The target was an Mce-associated membrane protein from Nocardioides, possibly just one domain of it. Its site lay across helices and strands and took in the neighboring loops. The starting design was a 67-residue minibinder with three helices.

Target sequence: MTLLLALACVGTGLLARTAVEASTREDRRQDALEVAEQAAAAILSYDHARLDEDVEAARAFLTPSFAREYAEYTGSTVEPRARRYRAVLTTEVLASGLETIEGEEATVLLYLNQTTRSSQLVAPRLDVSTVEIRLVWTDGQWLVAGVEPI

Starting binder sequence: VSEFKRRKKEERRQMLREFAEEHGGIDEDALDNEEVQVKLYNFLLKKGGVNPFLFLFYLYFRRRRRR

On the target, the helical side of the site included Tyr73, Arg81 and Tyr85, while the strands and loops contributed Gln114, Arg125, Asp127 and the C-terminal stretch from Glu148 to Ile150. All structures and binding outcomes here were computed, and none was tested by experiment. Each trial mutated the best binder so far, called the working design, and was compared with it.

Trial 1 made E34N in helix 2, and predicted affinity stayed about the same. The binder's Glu34 had formed a salt bridge with target Arg81, whereas asparagine hydrogen-bonded to that residue, including its backbone. One polar interaction apparently substituted for another, and the starting design was retained.

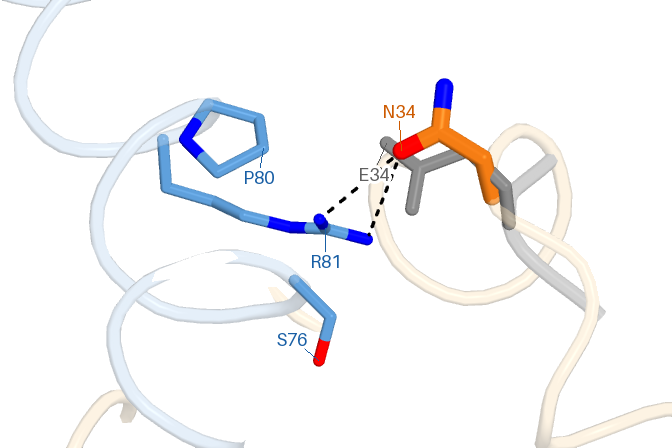
E34N beside target Ser76, Pro80 and Arg81, with the old side chain in gray, the new one in orange and target residues in blue. In every panel, a dashed line is a polar contact in that particular model; the text counts only contacts that most of the models share.

Trial 2, K5A in helix 1, was predicted to be tolerated, without benefit. Alanine gave up the lysine's salt bridges to target Glu99 and Glu132 and only grazed target Ile150. Those charge pairs seemed to contribute little, as is common when water competes for them. Lysine stayed.

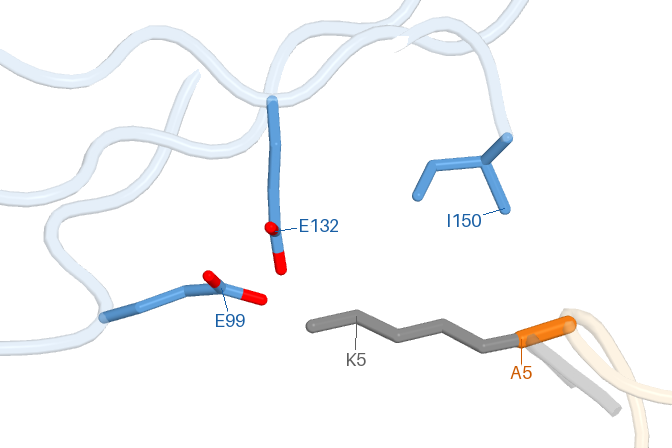
K5A with target Glu99, Glu132 and Ile150.

Trial 3 combined Q37L and V38D in helix 2 and gave a better predicted binder. Leucine still lay against target Arg81, though without the glutamine's hydrogen bond. Aspartate replaced a valine that had scarcely reached the target and formed salt bridges with target Arg81 and Arg84. Arginine offers both a hydrocarbon stem and a charged tip, which could explain why this pairing suited it. Both mutations entered the working design, their separate effects unknown.

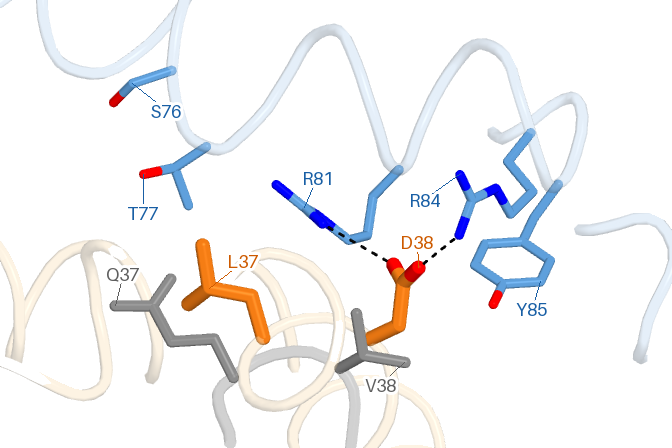
Q37L and V38D with target Arg81, Arg84 and Tyr85.

In trial 4, G48P in the loop after helix 2 left predicted affinity essentially unchanged. Proline, like glycine, only brushed target Arg125. The binder's Lys47 gained a backbone hydrogen bond to that arginine and its Tyr41 a hydrogen bond to target Ser118, but neither brought an evident advantage. Glycine was kept.

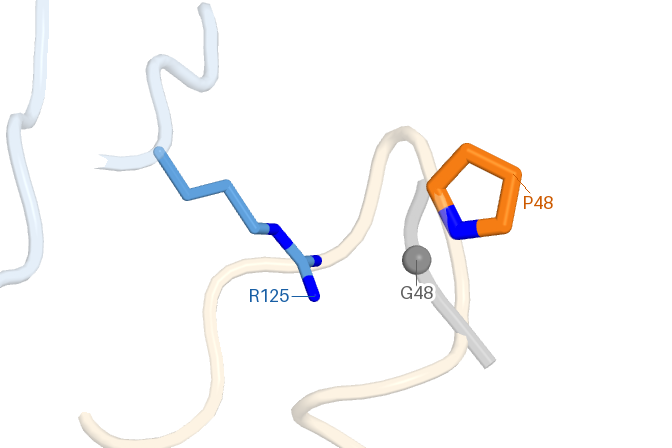
G48P near target Arg125.

Trial 5 paired L37A in helix 2 with R64K in helix 3, and the design was about as likely to bind, by the model. Lysine preserved the salt bridge to target Glu72. Alanine lost most of the packing on target Arg81, perhaps offset by new contacts from binder Glu34 and Asp38 to target Arg84 and Tyr85, respectively. Neither mutation was adopted.

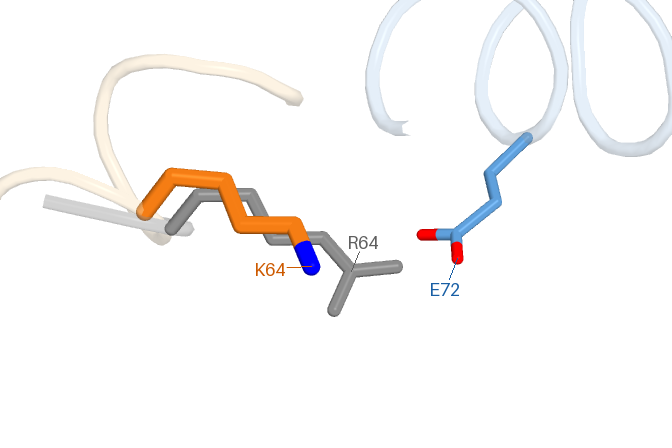
R64K with target Glu72.

Trial 6 made F4M in helix 1, and predicted affinity increased. Phenylalanine had rested on target Thr130 and Ile150, while methionine kept only Ile150. Elsewhere, new salt bridges joined binder Lys5 to target Glu148 and binder Glu34 to target Arg84. The more flexible side chain may have let the binder settle differently, since its own contacts did not explain the gain. F4M was carried forward.

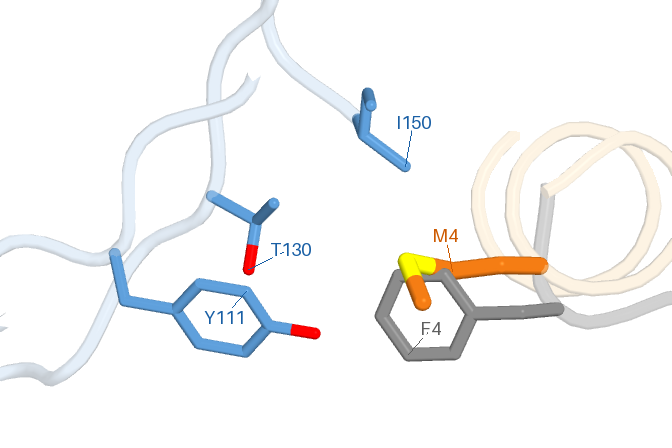
F4M with target Tyr111, Thr130 and Ile150.

Trial 7 introduced R12E, L45A, N51K and L54M, which together produced a poorer predicted binder. In helix 1, Glu12 lost the arginine's hydrogen bonds to the backbone of target Pro149 and Ile150. In helix 2, Ala45 gave up the leucine's packing on target Gln120 and Leu121. In the loop, Lys51 lacked the asparagine's hydrogen bonds to target Thr116 and Asp127, while Met54 in helix 3 still reached target Leu44 and Pro149. No single loss could be blamed, and the set was discarded.

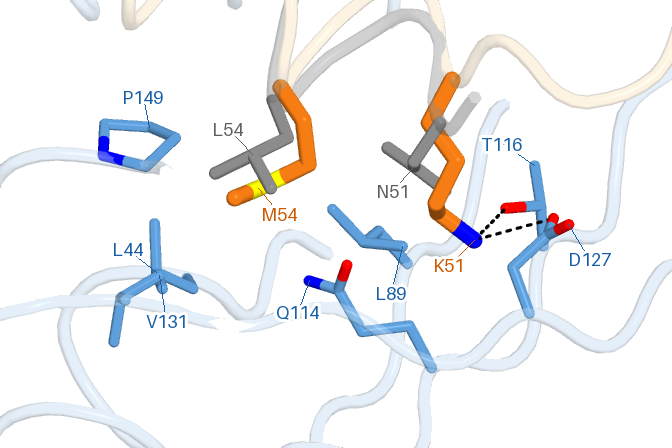
N51K and L54M with target Leu44, Gln114, Thr116, Asp127, Val131 and Pro149.

Trial 8, L56R in helix 3, was predicted to be severely damaging. Arginine packed against target Thr77 as leucine had, but it brought a positive charge close to target Arg81. Repulsion was a likely cause, and binder Glu34 also lost its salt bridge to target Arg84. Leucine remained.

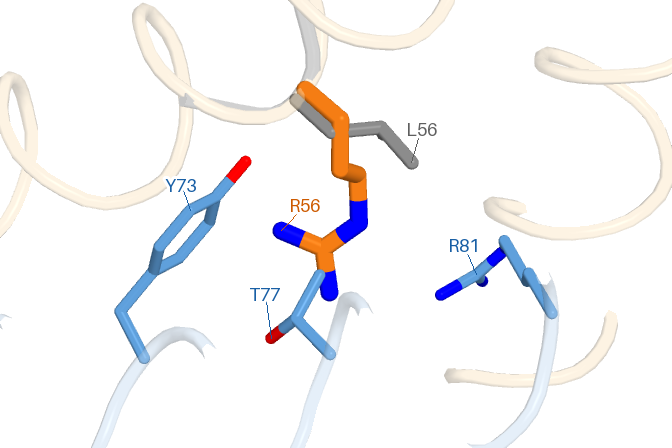
L56R with target Tyr73, Thr77 and Arg81.

Trial 9 brought together E34N and N42E in helix 2 with R62I and R63Y in helix 3, and the result was more likely to bind, by the model. Asn34 again exchanged salt bridging for hydrogen bonds to target Arg81. Glu42 dropped the asparagine's hydrogen bond to target Gln120, kept one to target Tyr85 and added packing on that residue. Ile62 reached target Glu148, where arginine had made no lasting contact, and position 63 stayed unengaged. E34N alone had been neutral earlier, hinting that the benefit involved the others. All four joined the working design.

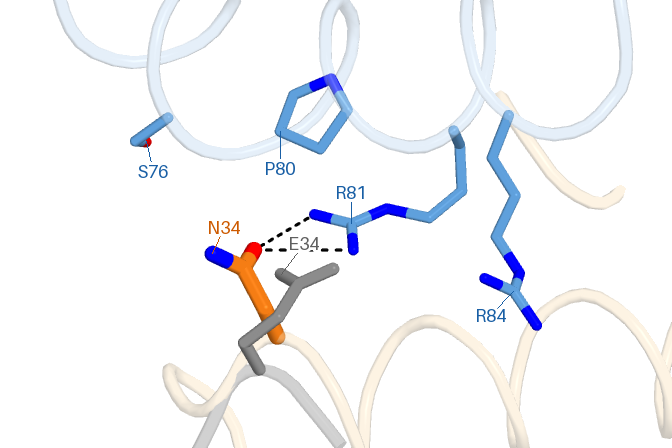
E34N with target Ser76, Pro80, Arg81 and Arg84.

With K5S, L45F, Y58R and Y60A in trial 10, predicted affinity decreased sharply. The model could not place this binder with confidence, so its new contacts could not be read. Previously, binder Tyr58 and Tyr60 in helix 3 had covered target Pro149 and Tyr73, and binder Leu45 had met target Gln120 and Leu121. Because alanine had been tolerated at position 5, suspicion fell more on these packing positions. All four mutations were dropped.

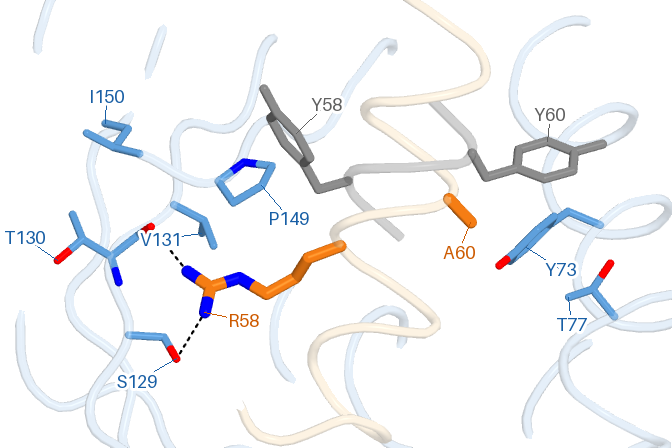
Y58R and Y60A with target Tyr73, Thr77, Val131 and Pro149.

Trial 11, R12F in helix 1, was predicted to be advantageous. Arginine had packed on target Pro149 and hydrogen-bonded to the backbone of target Ile150, yet phenylalanine made no persistent contact. Binder Val1 did come to rest on target Glu99 and Leu109, so the benefit may have come indirectly from a shift of helix 1. The mutation was kept.

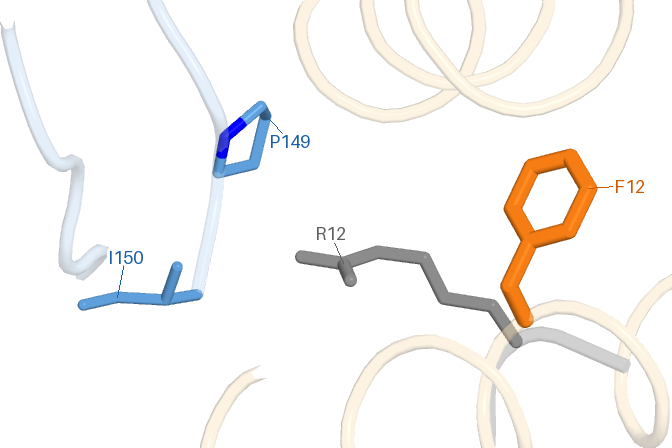
R12F with target Pro149 and Ile150.

Trial 12 combined N51Y in the loop with F61V in helix 3 and yielded a much poorer predicted binder. Tyrosine found the backbone of target Leu44 and packed on target Leu89 and Gln114, but lost the asparagine's hydrogen bonds to target Thr116 and Asp127. Valine left most of the surface that phenylalanine had covered on target Phe66, Glu69 and Tyr73. Either loss could have mattered, and both mutations were rejected.

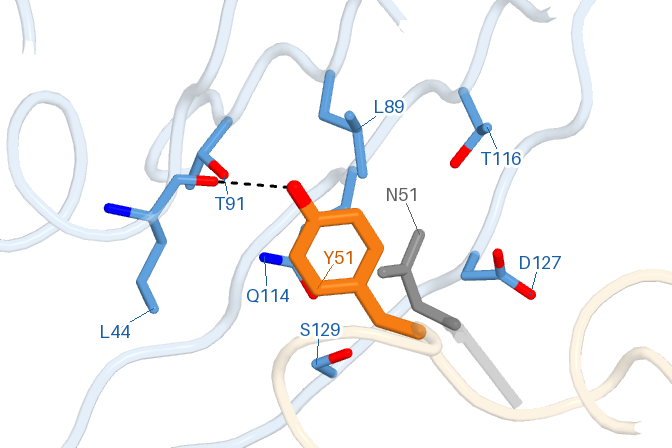
N51Y with target Leu44, Leu89, Gln114, Thr116 and Asp127.

In trial 13, P52D at the start of helix 3 made binding far less likely, by the model. Proline had only skimmed target Arg125, and aspartate only skimmed target Thr116. However, the neighboring binder Phe53 shifted away from target Arg81 and Ala87. The rigid proline may therefore have served to position that aromatic ring, and it was retained.

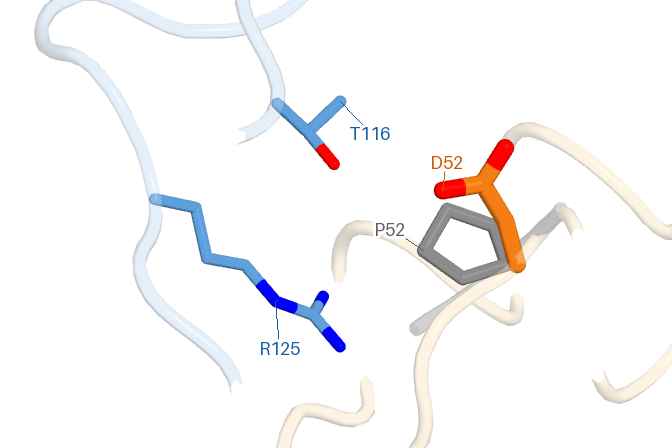
P52D with target Thr116 and Arg125.

Trial 14 tried M4V in helix 1, with no appreciable change in predicted affinity. Valine packed on target Ile150 as methionine had, suggesting that a modest aliphatic side chain was enough. Methionine stayed in the working design.

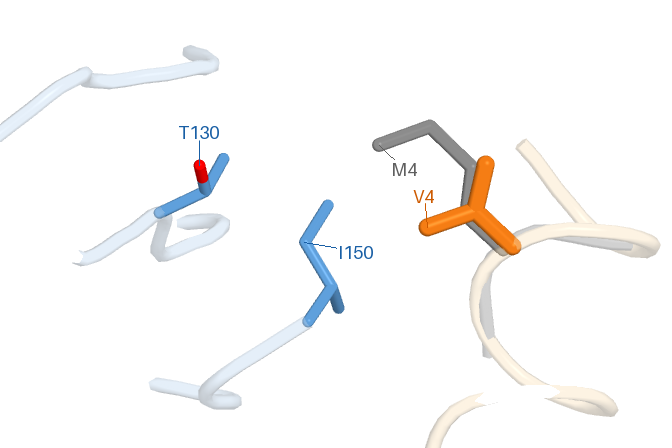
M4V with target Thr130 and Ile150.

Trial 15 made K8Y, N34V, L37D and F53W, and predicted affinity decreased. In helix 1, Tyr8 maintained the packing on target Pro149 and Ile150. In helix 2, Val34 lost the hydrogen bonds to target Arg81, and Asp37 hardly reached that residue. In helix 3, Trp53 occupied the phenylalanine's pocket and added target Ala82, but lost a backbone hydrogen bond to target Tyr73. A looser hold on Arg81 was one possible cause, and the combination was set aside.

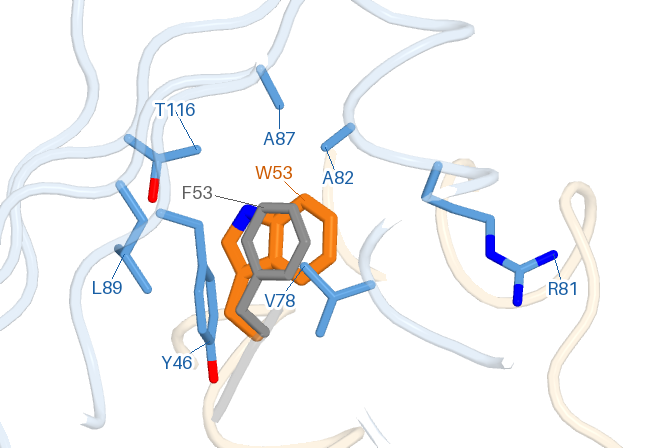
F53W among target Tyr46, Val78, Arg81, Ala82, Ala87 and Leu89.

Trial 16 tested L37D alone, and it was predicted to be damaging. Aspartate packed on target Arg81 and even formed a salt bridge with it, while binder Leu45 lost contact with target Gln120. The extra charge may have been unwelcome beside binder Asp38, which already paired with that arginine. This mutation might thus have contributed to the preceding result. Leucine was kept.

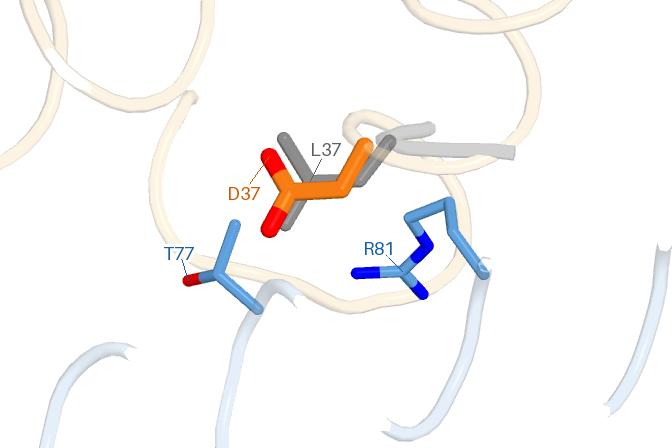
L37D with target Thr77 and Arg81.

After L37F in trial 17, predicted affinity fell steeply. Unlike leucine, phenylalanine held no stable contact with the target, and distant binder Val1 and Met4 lost their packing on target Leu109 and Ile150. Since alanine had been tolerated here alongside R64K, lost packing alone seemed an insufficient explanation. More probably, the bulky ring displaced the binder. The working design was unchanged.

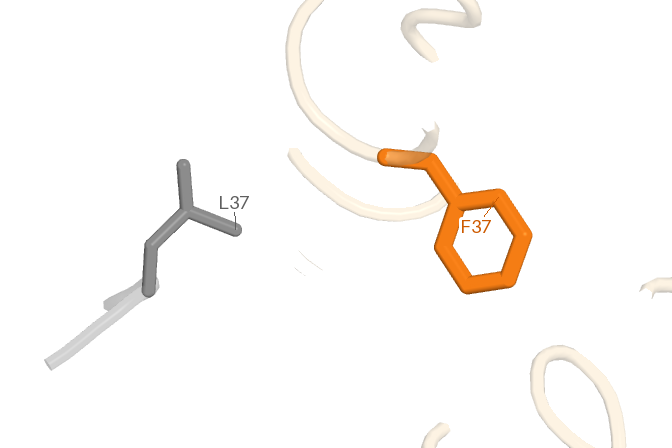
L37F, with the old binder superimposed on the new pose and no target residue near enough to be drawn.

Trial 18, Y60G in helix 3, left the design much less likely to bind, by the model. Glycine removed the ring that had packed on target Tyr73, and binder Phe53 and Phe57 lost their backbone hydrogen bonds to the same residue. Glycine may also have weakened the helix, although the result of the set containing Y60A was consistent with a need for the side chain itself. Tyrosine was retained.

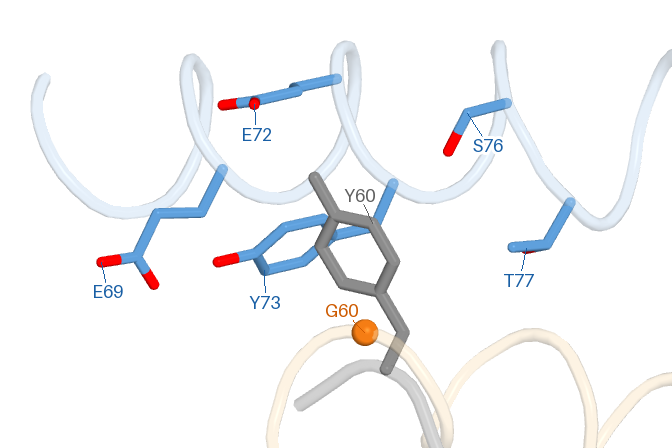
Y60G with target Glu69, Glu72, Tyr73, Ser76 and Thr77.

The best design overall was the one from trial 11, carrying F4M, R12F, E34N, Q37L, V38D, N42E, R62I and R63Y. It was a far better predicted binder than the starting design, with a confidently modelled interface.

Final binder sequence: VSEMKRRKKEEFRQMLREFAEEHGGIDEDALDNNEVLDKLYEFLLKKGGVNPFLFLFYLYFIYRRRR

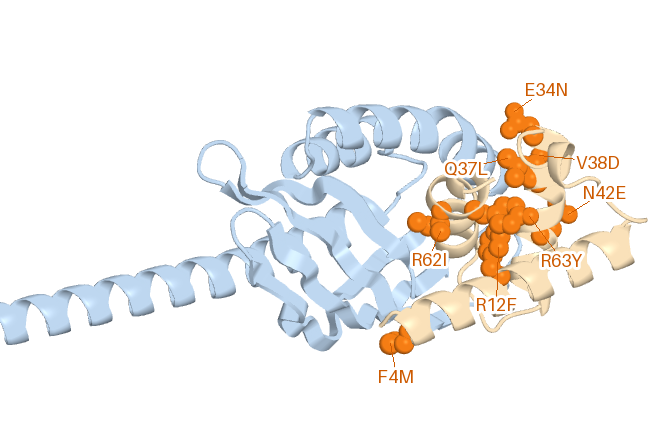
The whole final complex, with the target in pale blue, the binder in pale orange and side chains that differ from the start as orange spheres.

Taken together, the predictions favored a hydrophobic, largely aromatic face on helix 3. Binder Phe53 sat among target Tyr46, Val78, Ala87 and Leu89, binder Leu54 and Tyr58 met target Pro149, and binder Phe57, Tyr60 and Phe61 gathered around target Tyr73. Of these, only Tyr60 was tested alone, and removing its side chain was strongly disfavored. So were replacing binder Pro52 with aspartate and putting arginine at position 56, near target Arg81.

On helix 2, the predictions favored leucine at position 37 together with aspartate at 38, facing target Arg81 and Arg84, while position 34 accepted glutamate or asparagine. Aspartate and especially phenylalanine were choices to avoid at 37. Binder Leu45 and the hydrogen-bonding Asn51 appeared worth preserving, though they were changed only in combinations. Helix 1 was more forgiving in the model, which preferred an aliphatic residue at position 4 against target Ile150, did not need a charge at 5, and favored phenylalanine over arginine at 12 even without a lasting target contact.